# Shaping a nanobody against a Mycoplasma thioredoxin family protein

Our target is a thioredoxin family protein from Mycoplasma.

Target sequence: MFKQMSWKDAQAVIEKNPADHLLFLNFTTSWCGDCKMMKPIVESVANEYEHNSKITFINIDAEEAKLFREHDNKWKILKVPTMLLLQGSEILERGYEYMPTQILSNWISKKIS

Starting nanobody, numbered sequentially along the chain: EVQLVESGGGLVQPGGSLTLSCAASGFTSDDNVMAWYRQAPGKKRELVAGIDNDGDAHYMDSVKGRFTISRDNAKNSVYLQMNSLRAEDTAVYYCATLIRRGGEHHLVWGQGTLVTVSS

Co-folded model of the target and the binder:
Amino acid sequence: MFKQMSWKDAQAVIEKNPADHLLFLNFTTSWCGDCKMMKPIVESVANEYEHNSKITFINIDAEEAKLFREHDNKWKILKVPTMLLLQGSEILERGYEYMPTQILSNWISKKIS
Amino acid sequence: EVQLVESGGGLVQPGGSLTLSCAASGFTSDDNVMAWYRQAPGKKRELVAGIDNDGDAHYMDSVKGRFTISRDNAKNSVYLQMNSLRAEDTAVYYCATLIRRGGEHHLVWGQGTLVTVSS
Repeated sequence: MFKQMSWKDAQAVIEKNPADHLLFLNFTTSWCGDCKMMKPIVESVANEYEHNSKITFINIDAEEAKLFREHDNKWKILKVPTMLLLQGSEILERGYEYMPTQILSNWISKKIS
Repeated sequence: EVQLVESGGGLVQPGGSLTLSCAASGFTSDDNVMAWYRQAPGKKRELVAGIDNDGDAHYMDSVKGRFTISRDNAKNSVYLQMNSLRAEDTAVYYCATLIRRGGEHHLVWGQGTLVTVSS
């Protein structure tokens, strides 16, 4: 299940994340209609892995984080929603806006053996 | 590469129906997601409907029950059946697909097709 975190708390989780542990980050805003449409899709992916200890799912408000449309950082949250897959602290995948369940699940399955 | 060609837009009366088509070409990927976006004058583009390779479809709330997205994988085509059209459905409709570039997935869109709902 997705856990809603402040950016400060999410950053602490990322900093302490073991090198082989996956983080799925979903950046949204409260006004984002596309995020509403994507919600059942990202929740379906999270439910697929709900008993898997190798991955954690985190939702972050991109405006609270001060990352929305900010270019001078590694996160590049240029549109909402933005979905990221991390391993340890490394960004492996980034997707913008509409992302289907199959693509998101494939990101994860390629890394979880 | 990827080319998207929309068709089927036009003028229609409130309560009427219209079918939009989009032909996609230039793909080499197995993961061809298709979506419809629309942009009304003076408004931001909004996601209307999306469909994956397995035919699982998702819709914005205001069009549920009126619009149906479908696809024909053999033709690399996607369709939007629009029923019970309303004035607020007036917009340029864009077909969109995902591409992957440098570890990023983005949507690209075609030129758009105009739908006008007016008496």

All structures and binding effects here are computed estimates that await testing by experiment.

## CDR2 and CDR1

We begin with D54L/H58L in the binder's CDR2, where Asp54 grazes the target's Gln102 and His58 rests on its Ile41. The pair is predicted to leave binding about the same, so the starting design remains the running best. Leu54 stays marginal, while Leu58 packs against target Met37 and Tyr98, and binder Met60 also reaches Met37. We may simply be trading comparable contacts.

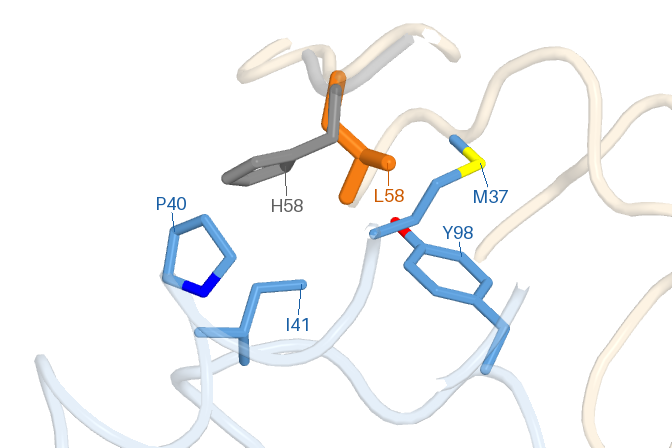
H58L near target Met37, Ile41 and Tyr98, with the old side chain gray, the new one orange and target residues blue. These views use one predicted model apiece and draw its polar contacts as dashes; some don't hold up in repeat predictions, and the text doesn't count them.

Next comes D31I, at a CDR1 aspartate with no lasting target contact. This mutation is predicted to impair binding. The model finds no reliable placement for the nanobody, so contacts cannot tell us why.

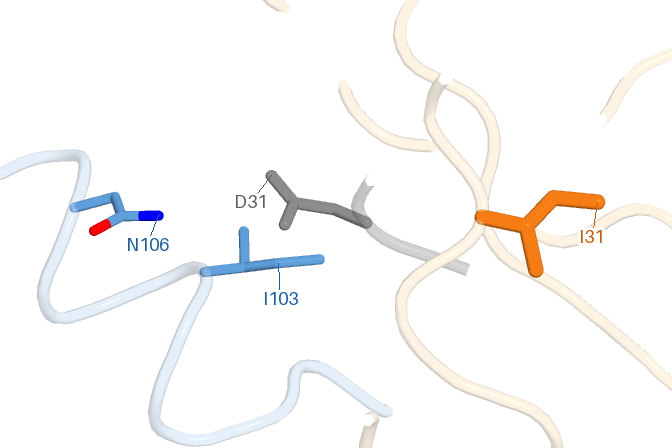
D31I beside target Ile103 and Asn106.

## CDR2 and the target's strand

Now consider G50I/H105M. Gly50 in CDR2 brushes target Met37 and Tyr98. His105 in CDR3 forms backbone hydrogen bonds with a target strand at Arg94 and Tyr96, and packs against the target's Met99, Ile103 and Trp107. Together, the mutations are predicted to impair binding severely. No convincing complex emerges. Crowding at position 50, loss of the histidine, or both could be responsible.

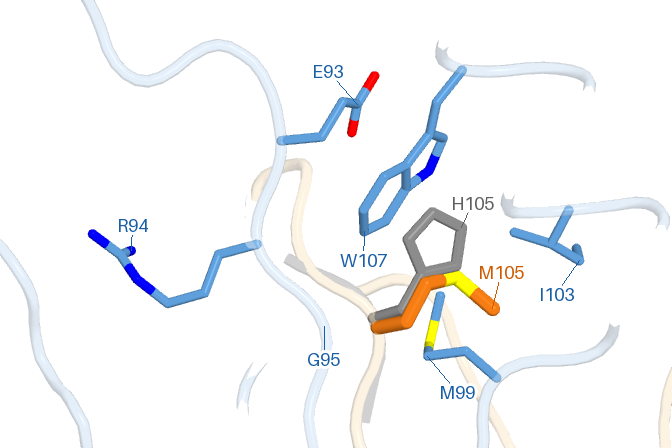
H105M among target Arg94, Met99, Ile103 and Trp107.

In N53S/G103R, we replace a CDR2 asparagine that skims target Gln102 and a CDR3 glycine whose backbone pairs with target Arg94. This step is predicted to improve binding, and both mutations enter the running best. Ser53 makes no steady contact. Arg103 keeps the pairing and reaches along the target strand, adding a salt bridge to Glu90, a hydrogen bond to the Ile91 backbone and packing against Leu92. Binder His105 also gains hydrogen bonds to target Glu93 and Trp107, while leaving Ile103. The added polar contacts may explain the gain, though we cannot credit either mutation alone.

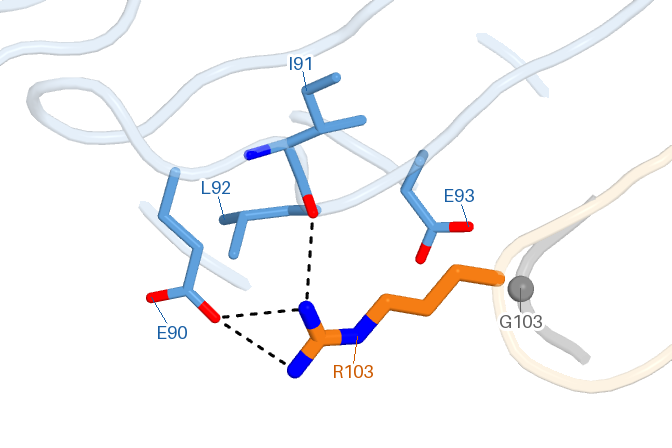
G103R alongside target Glu90, Ile91, Leu92 and Glu93.

## Around the target's Pro100

Our next step is V33T/D52P. Val33 in CDR1 lies against target Tyr98 and Pro100, and Asp52 in CDR2 also touches Pro100. Predicted binding improves, and we carry both mutations forward. Thr33 and Pro52 keep the same partners, although binder Asp61 loses a salt bridge to target Lys36. The contacts offer no clear explanation; perhaps proline steadies the loop or removes an awkward charge beside a nonpolar ring.

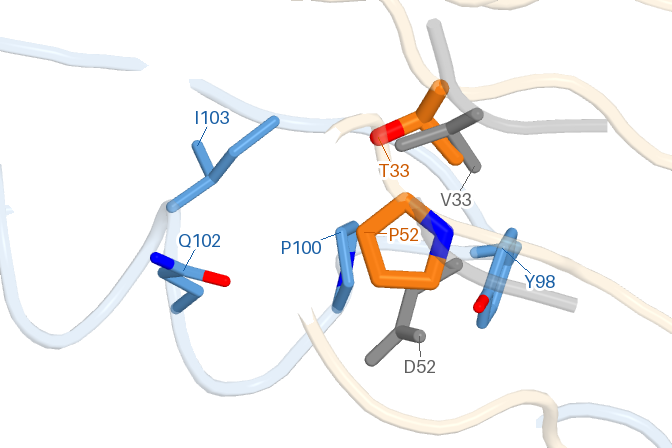
V33T/D52P around target Tyr98 and Pro100.

What about T33V/D54N? Binder Thr33 sits on target Tyr98 and Pro100, while Asp54 hardly reaches target Gln102. The prediction is essentially unchanged, and the running best stands. Val33 adds target Ile103, and both Asn54 and binder Ser53 form hydrogen bonds with Gln102. Extra contacts need not pay, possibly because polar groups must give up water to make them.

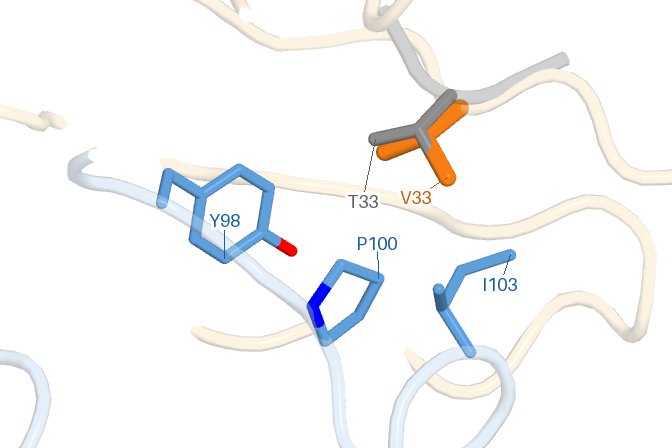
T33V near target Tyr98, Pro100 and Ile103.

## CDR3 beside the target's Met99 and Trp107

With P52D/H105Y, we change the proline resting on target Pro100 and the histidine that hydrogen-bonds to target Glu93 and Trp107 while pairing with the strand. The combination is predicted to impair binding. Asp52 retains only glancing contacts. Tyr105 packs against target Met99, Ile103 and Trp107, but loses the hydrogen bonds to Glu93, Trp107 and the Tyr96 backbone. Either site could contribute.

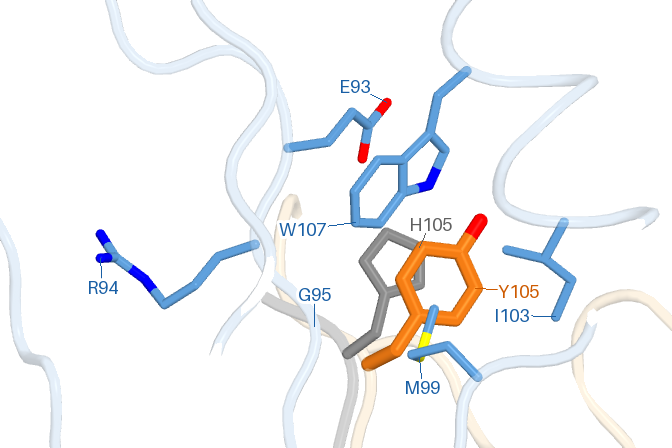
H105Y among target Glu93, Met99, Ile103 and Trp107.

H105Y/H106V replaces that same histidine along with its neighbor His106, which only brushes target Tyr96. This pair, too, is expected to impair binding. Val106 remains peripheral, and Tyr105 loses the same hydrogen bonds, so suspicion falls on position 105.

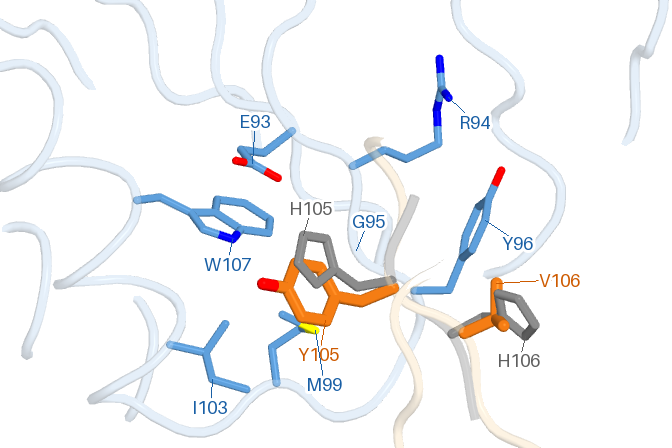
H105Y/H106V beside target Glu93, Tyr96, Met99 and Trp107.

Now we take H105Y alone, changing only the histidine that sits against target Met99 and Trp107. By itself, it is predicted to impair binding. The tyrosine again gains target Ile103 but lacks the bonds to Glu93, Trp107 and Tyr96. The likely lesson is that, in this setting, a larger ring cannot make up for histidine's hydrogen-bonding nitrogens and the fuller backbone pairing.

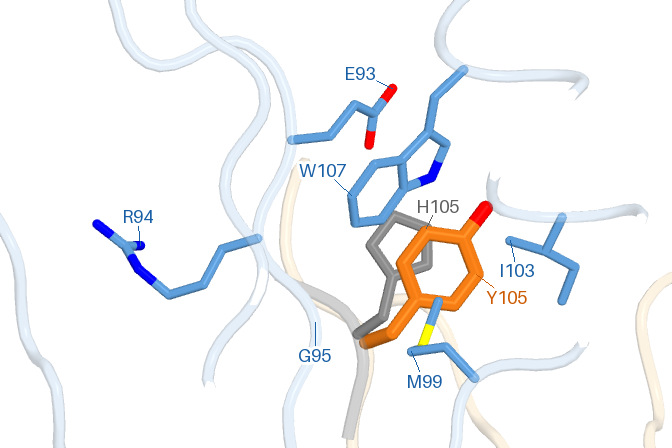
H105Y with target Glu93, Arg94, Met99 and Trp107.

Elsewhere in CDR3 comes L98A/R100L. Binder Leu98 packs against target Met99, and Arg100 forms a salt bridge with target Glu93 while lying near the target's positively charged Lys110. We get a large predicted impairment of binding. Neither replacement holds a target contact, and binder His105 loses its bond to Glu93. Any relief of charge repulsion seems outweighed by these losses, despite new packing elsewhere.

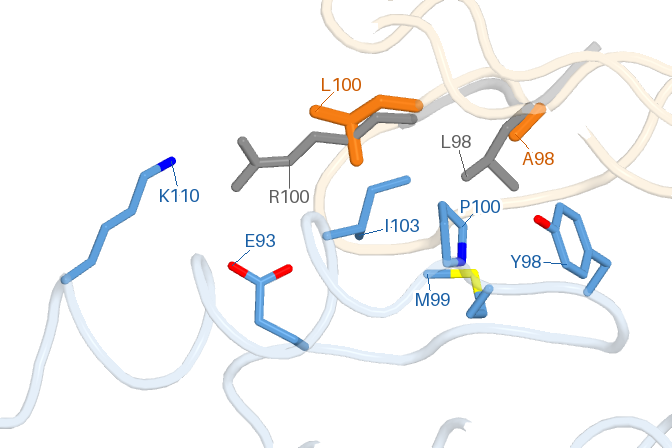
L98A/R100L near target Glu93, Met99 and Lys110.

## The target's Tyr98 and its surroundings

We return to CDR2 for H58P, where the histidine leans on Ile41 in a target helix. This mutation is predicted to improve binding greatly, and it joins the running best. Pro58 packs against target Tyr98 instead. Leucine also reached Tyr98 in our first step, without a net gain, so that contact is probably only part of the story. Proline's compact shape and restricted backbone may supply the rest.

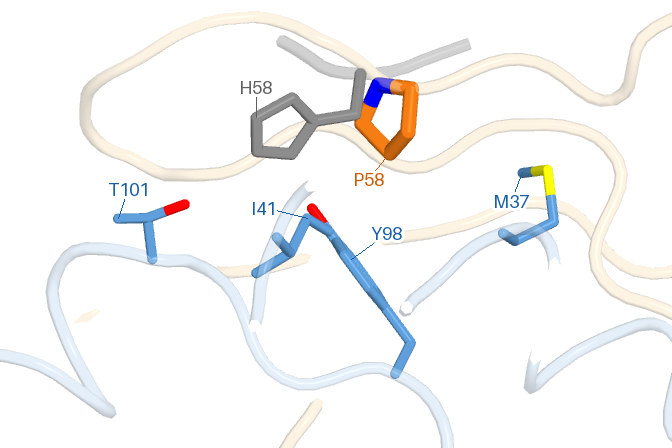
H58P among target Met37, Ile41 and Tyr98.

From here we try D54N/R103L. Asp54 now rests against target Gln102, while Arg103 lies on target Leu92 and pairs with Arg94. Predicted binding hardly moves, and neither mutation is kept. Asn54 only grazes Gln102, and Leu103 loses Leu92 but preserves the backbone bond, suggesting that these side-chain contacts matter little.

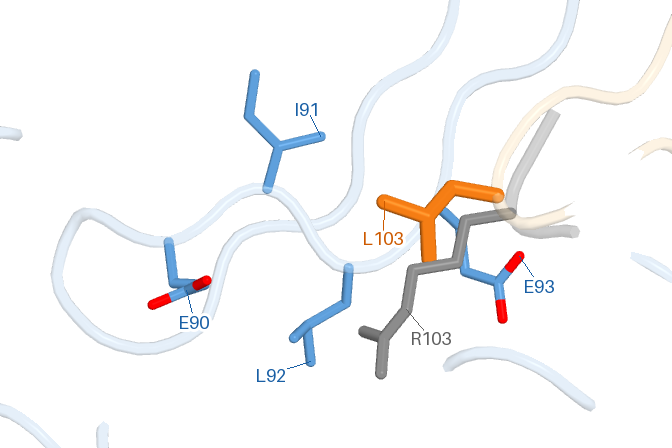
R103L beside target Ile91, Leu92 and Glu93.

Take D31N/P58D, with Asp31 now touching target Ile103 and Pro58 on target Tyr98. This step is predicted to impair binding. Asn31 keeps its contact, and Asp58 even adds a hydrogen bond to Tyr98, but the binder's framework Leu47 loses its backbone hydrogen bond to target Asp34. Exchanging a rigid ring for a charge beside a largely nonpolar patch is a plausible cost.

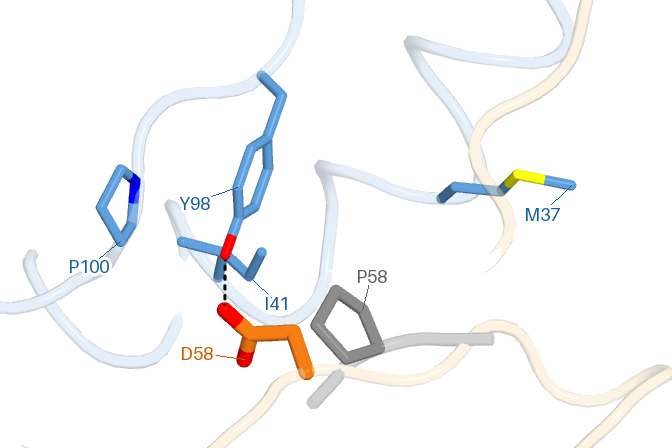
P58D near target Met37, Ile41 and Tyr98.

Over in CDR3, E104F/L107K changes a glutamate lying on target Tyr96 and a leucine skimming target Glu97 and Tyr98. The pair is expected to impair binding sharply. Phe104 moves onto target Glu93 and Arg94. Lys107 makes a salt bridge with Glu97, but also approaches target Lys79. Meanwhile, binder Pro52 loses its packing, Arg103 its strand pairing and His105 its bond to Glu93. Added bulk or charge repulsion may be unsettling the wider interface.

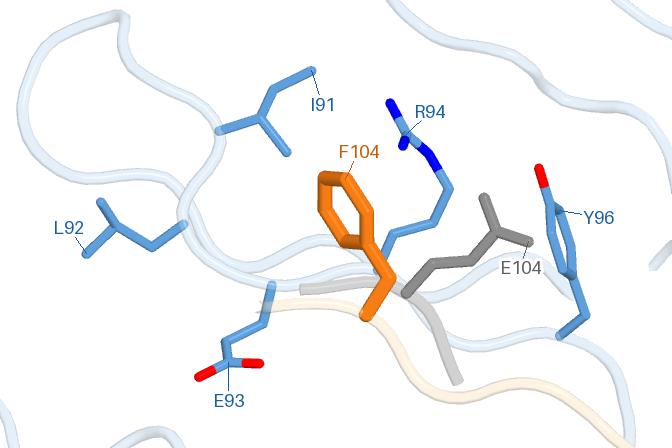
E104F alongside target Glu93, Arg94 and Tyr96.

In G50P/P58Q, both CDR2 positions face target Tyr98, Gly50 loosely and Pro58 closely. The mutations are predicted to impair binding. Pro50 packs against target Met37 and Tyr98, and Gln58 hydrogen-bonds to the Met37 backbone. However, binder Thr33, Ala35 and Met60 lose their hold on target Pro100, Tyr98 and Met37, respectively. Relocating the proline apparently disturbs the surrounding fit.

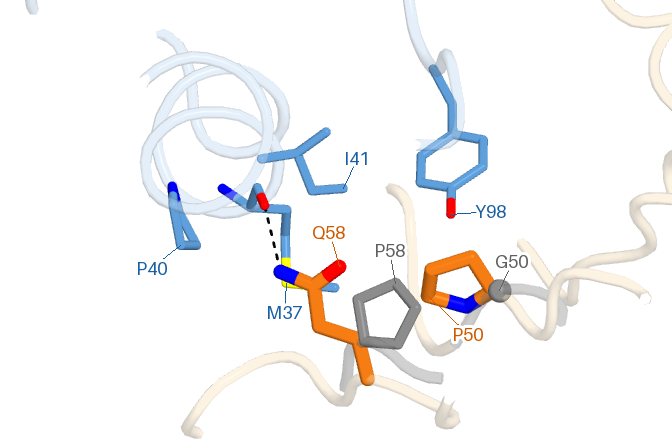
G50P/P58Q around target Met37, Ile41 and Tyr98.

## CDR3 along the target's strand

Next is T33V/H105L. Thr33 contacts target Tyr98 and Pro100, and His105 holds its hydrogen bonds to the target strand and Trp107. Here the predicted impairment of binding is severe. The nanobody shifts position, and neither new residue keeps a steady contact. Since valine at position 33 was tolerated earlier, losing the histidine is the likelier cause.

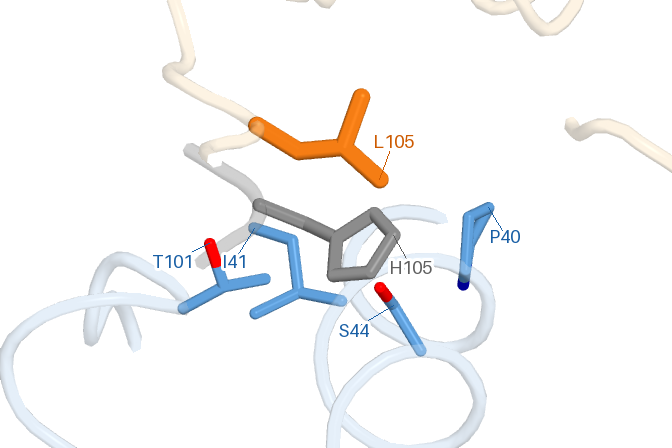
H105L near target Pro40, Ile41, Ser44 and Thr101, with the old binder superimposed on the new pose.

R103L/L107K recombines mutations we have met, at the arginine touching target Leu92 and Arg94 and the leucine beside target Glu97 and Tyr98. Together they are predicted to impair binding heavily. Leu103 keeps its backbone bond, but Lys107 again sits near both Glu97 and Lys79 of the target. Binder Pro52 leaves target Pro100, and His105 loses its pairing with target Tyr96. R103L was tolerated in another pair, so L107K is our suspect: its salt bridge may not repay the nearby repulsion.

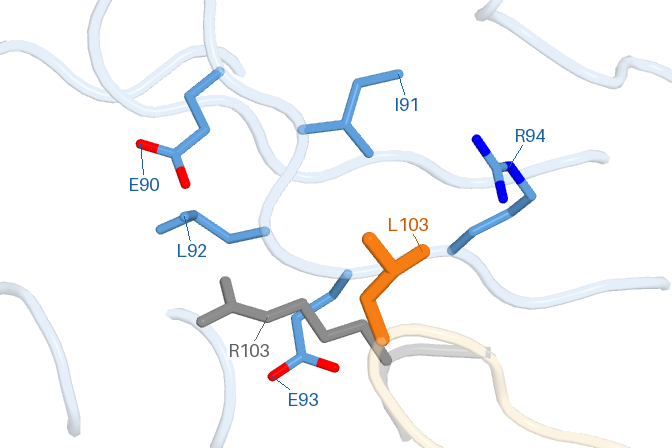
R103L with target Leu92, Glu93 and Arg94.

R103G on its own removes the side chain lying on target Leu92. We see no appreciable change in predicted binding, and the running best keeps its arginine. Gly103 still pairs with target Arg94, while binder His105 trades its bond to target Glu93 for packing on Ile103. In this background, the arginine side chain appears dispensable.

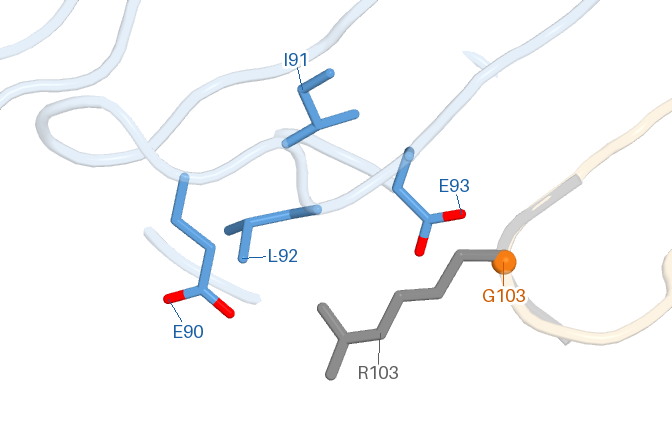
R103G beside target Glu90, Ile91, Leu92 and Glu93.

Now consider D54G/H105Y. Asp54 rests on target Gln102, and His105 bonds to target Glu93, Arg94, Tyr96 and Trp107. This step is predicted to leave binding much as it is, and the running best stays. Gly54 makes a backbone hydrogen bond to Gln102. Tyr105 lacks histidine's side-chain bonds, but this time pairs with both Arg94 and Tyr96. That preserved pairing may be why tyrosine is tolerated here, although we cannot separate the influence of Gly54 from that of the inherited Pro58.

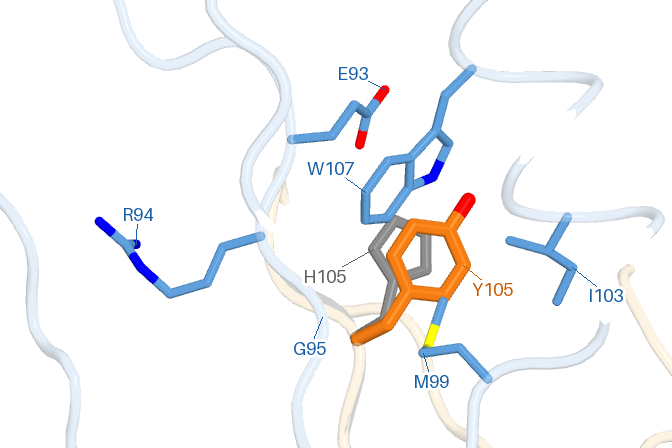
H105Y near target Arg94, Met99, Ile103 and Trp107.

## The whole interface

Our overall best carries V33T/D52P/N53S/H58P/G103R and is predicted to bind far better than the starting nanobody.

Its sequence: EVQLVESGGGLVQPGGSLTLSCAASGFTSDDNTMAWYRQAPGKKRELVAGIPSDGDAPYMDSVKGRFTISRDNAKNSVYLQMNSLRAEDTAVYYCATLIRRGREHHLVWGQGTLVTVSS

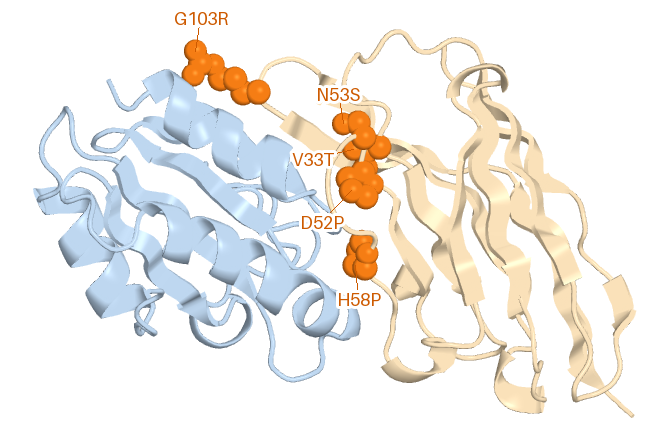
The final complex, with the target pale blue, the binder pale orange and side chains that differ from the start as orange spheres.

So what does this target want? The predictions favor a CDR3 whose backbone, at positions 103 and 105, pairs with target Arg94 and Tyr96. Position 103 accepts several side chains. Position 105 does most consistently well with histidine, which combines packing on target Met99 and Trp107 with hydrogen bonding. Tyrosine there depends on context, and the pairs containing methionine or leucine fare very poorly. The binder's nonpolar Leu98 and charged Arg100 are best retained, though we only see them changed together.

Around target Met37, Tyr98 and Pro100, the predictions favor compact, uncharged binder residues: most clearly Pro58, along with Thr33 and Pro52 as a pair. Framework Leu47 and Met60 complete that packing, while binder position 54 appears permissive.

They argue against isoleucine at binder position 31 and, on the evidence of paired mutations, against enlarging Gly50, making position 58 aspartate or glutamine, or placing lysine at 107 near target Lys79. Above all, they favor new contacts that leave the existing backbone pairing and packing intact.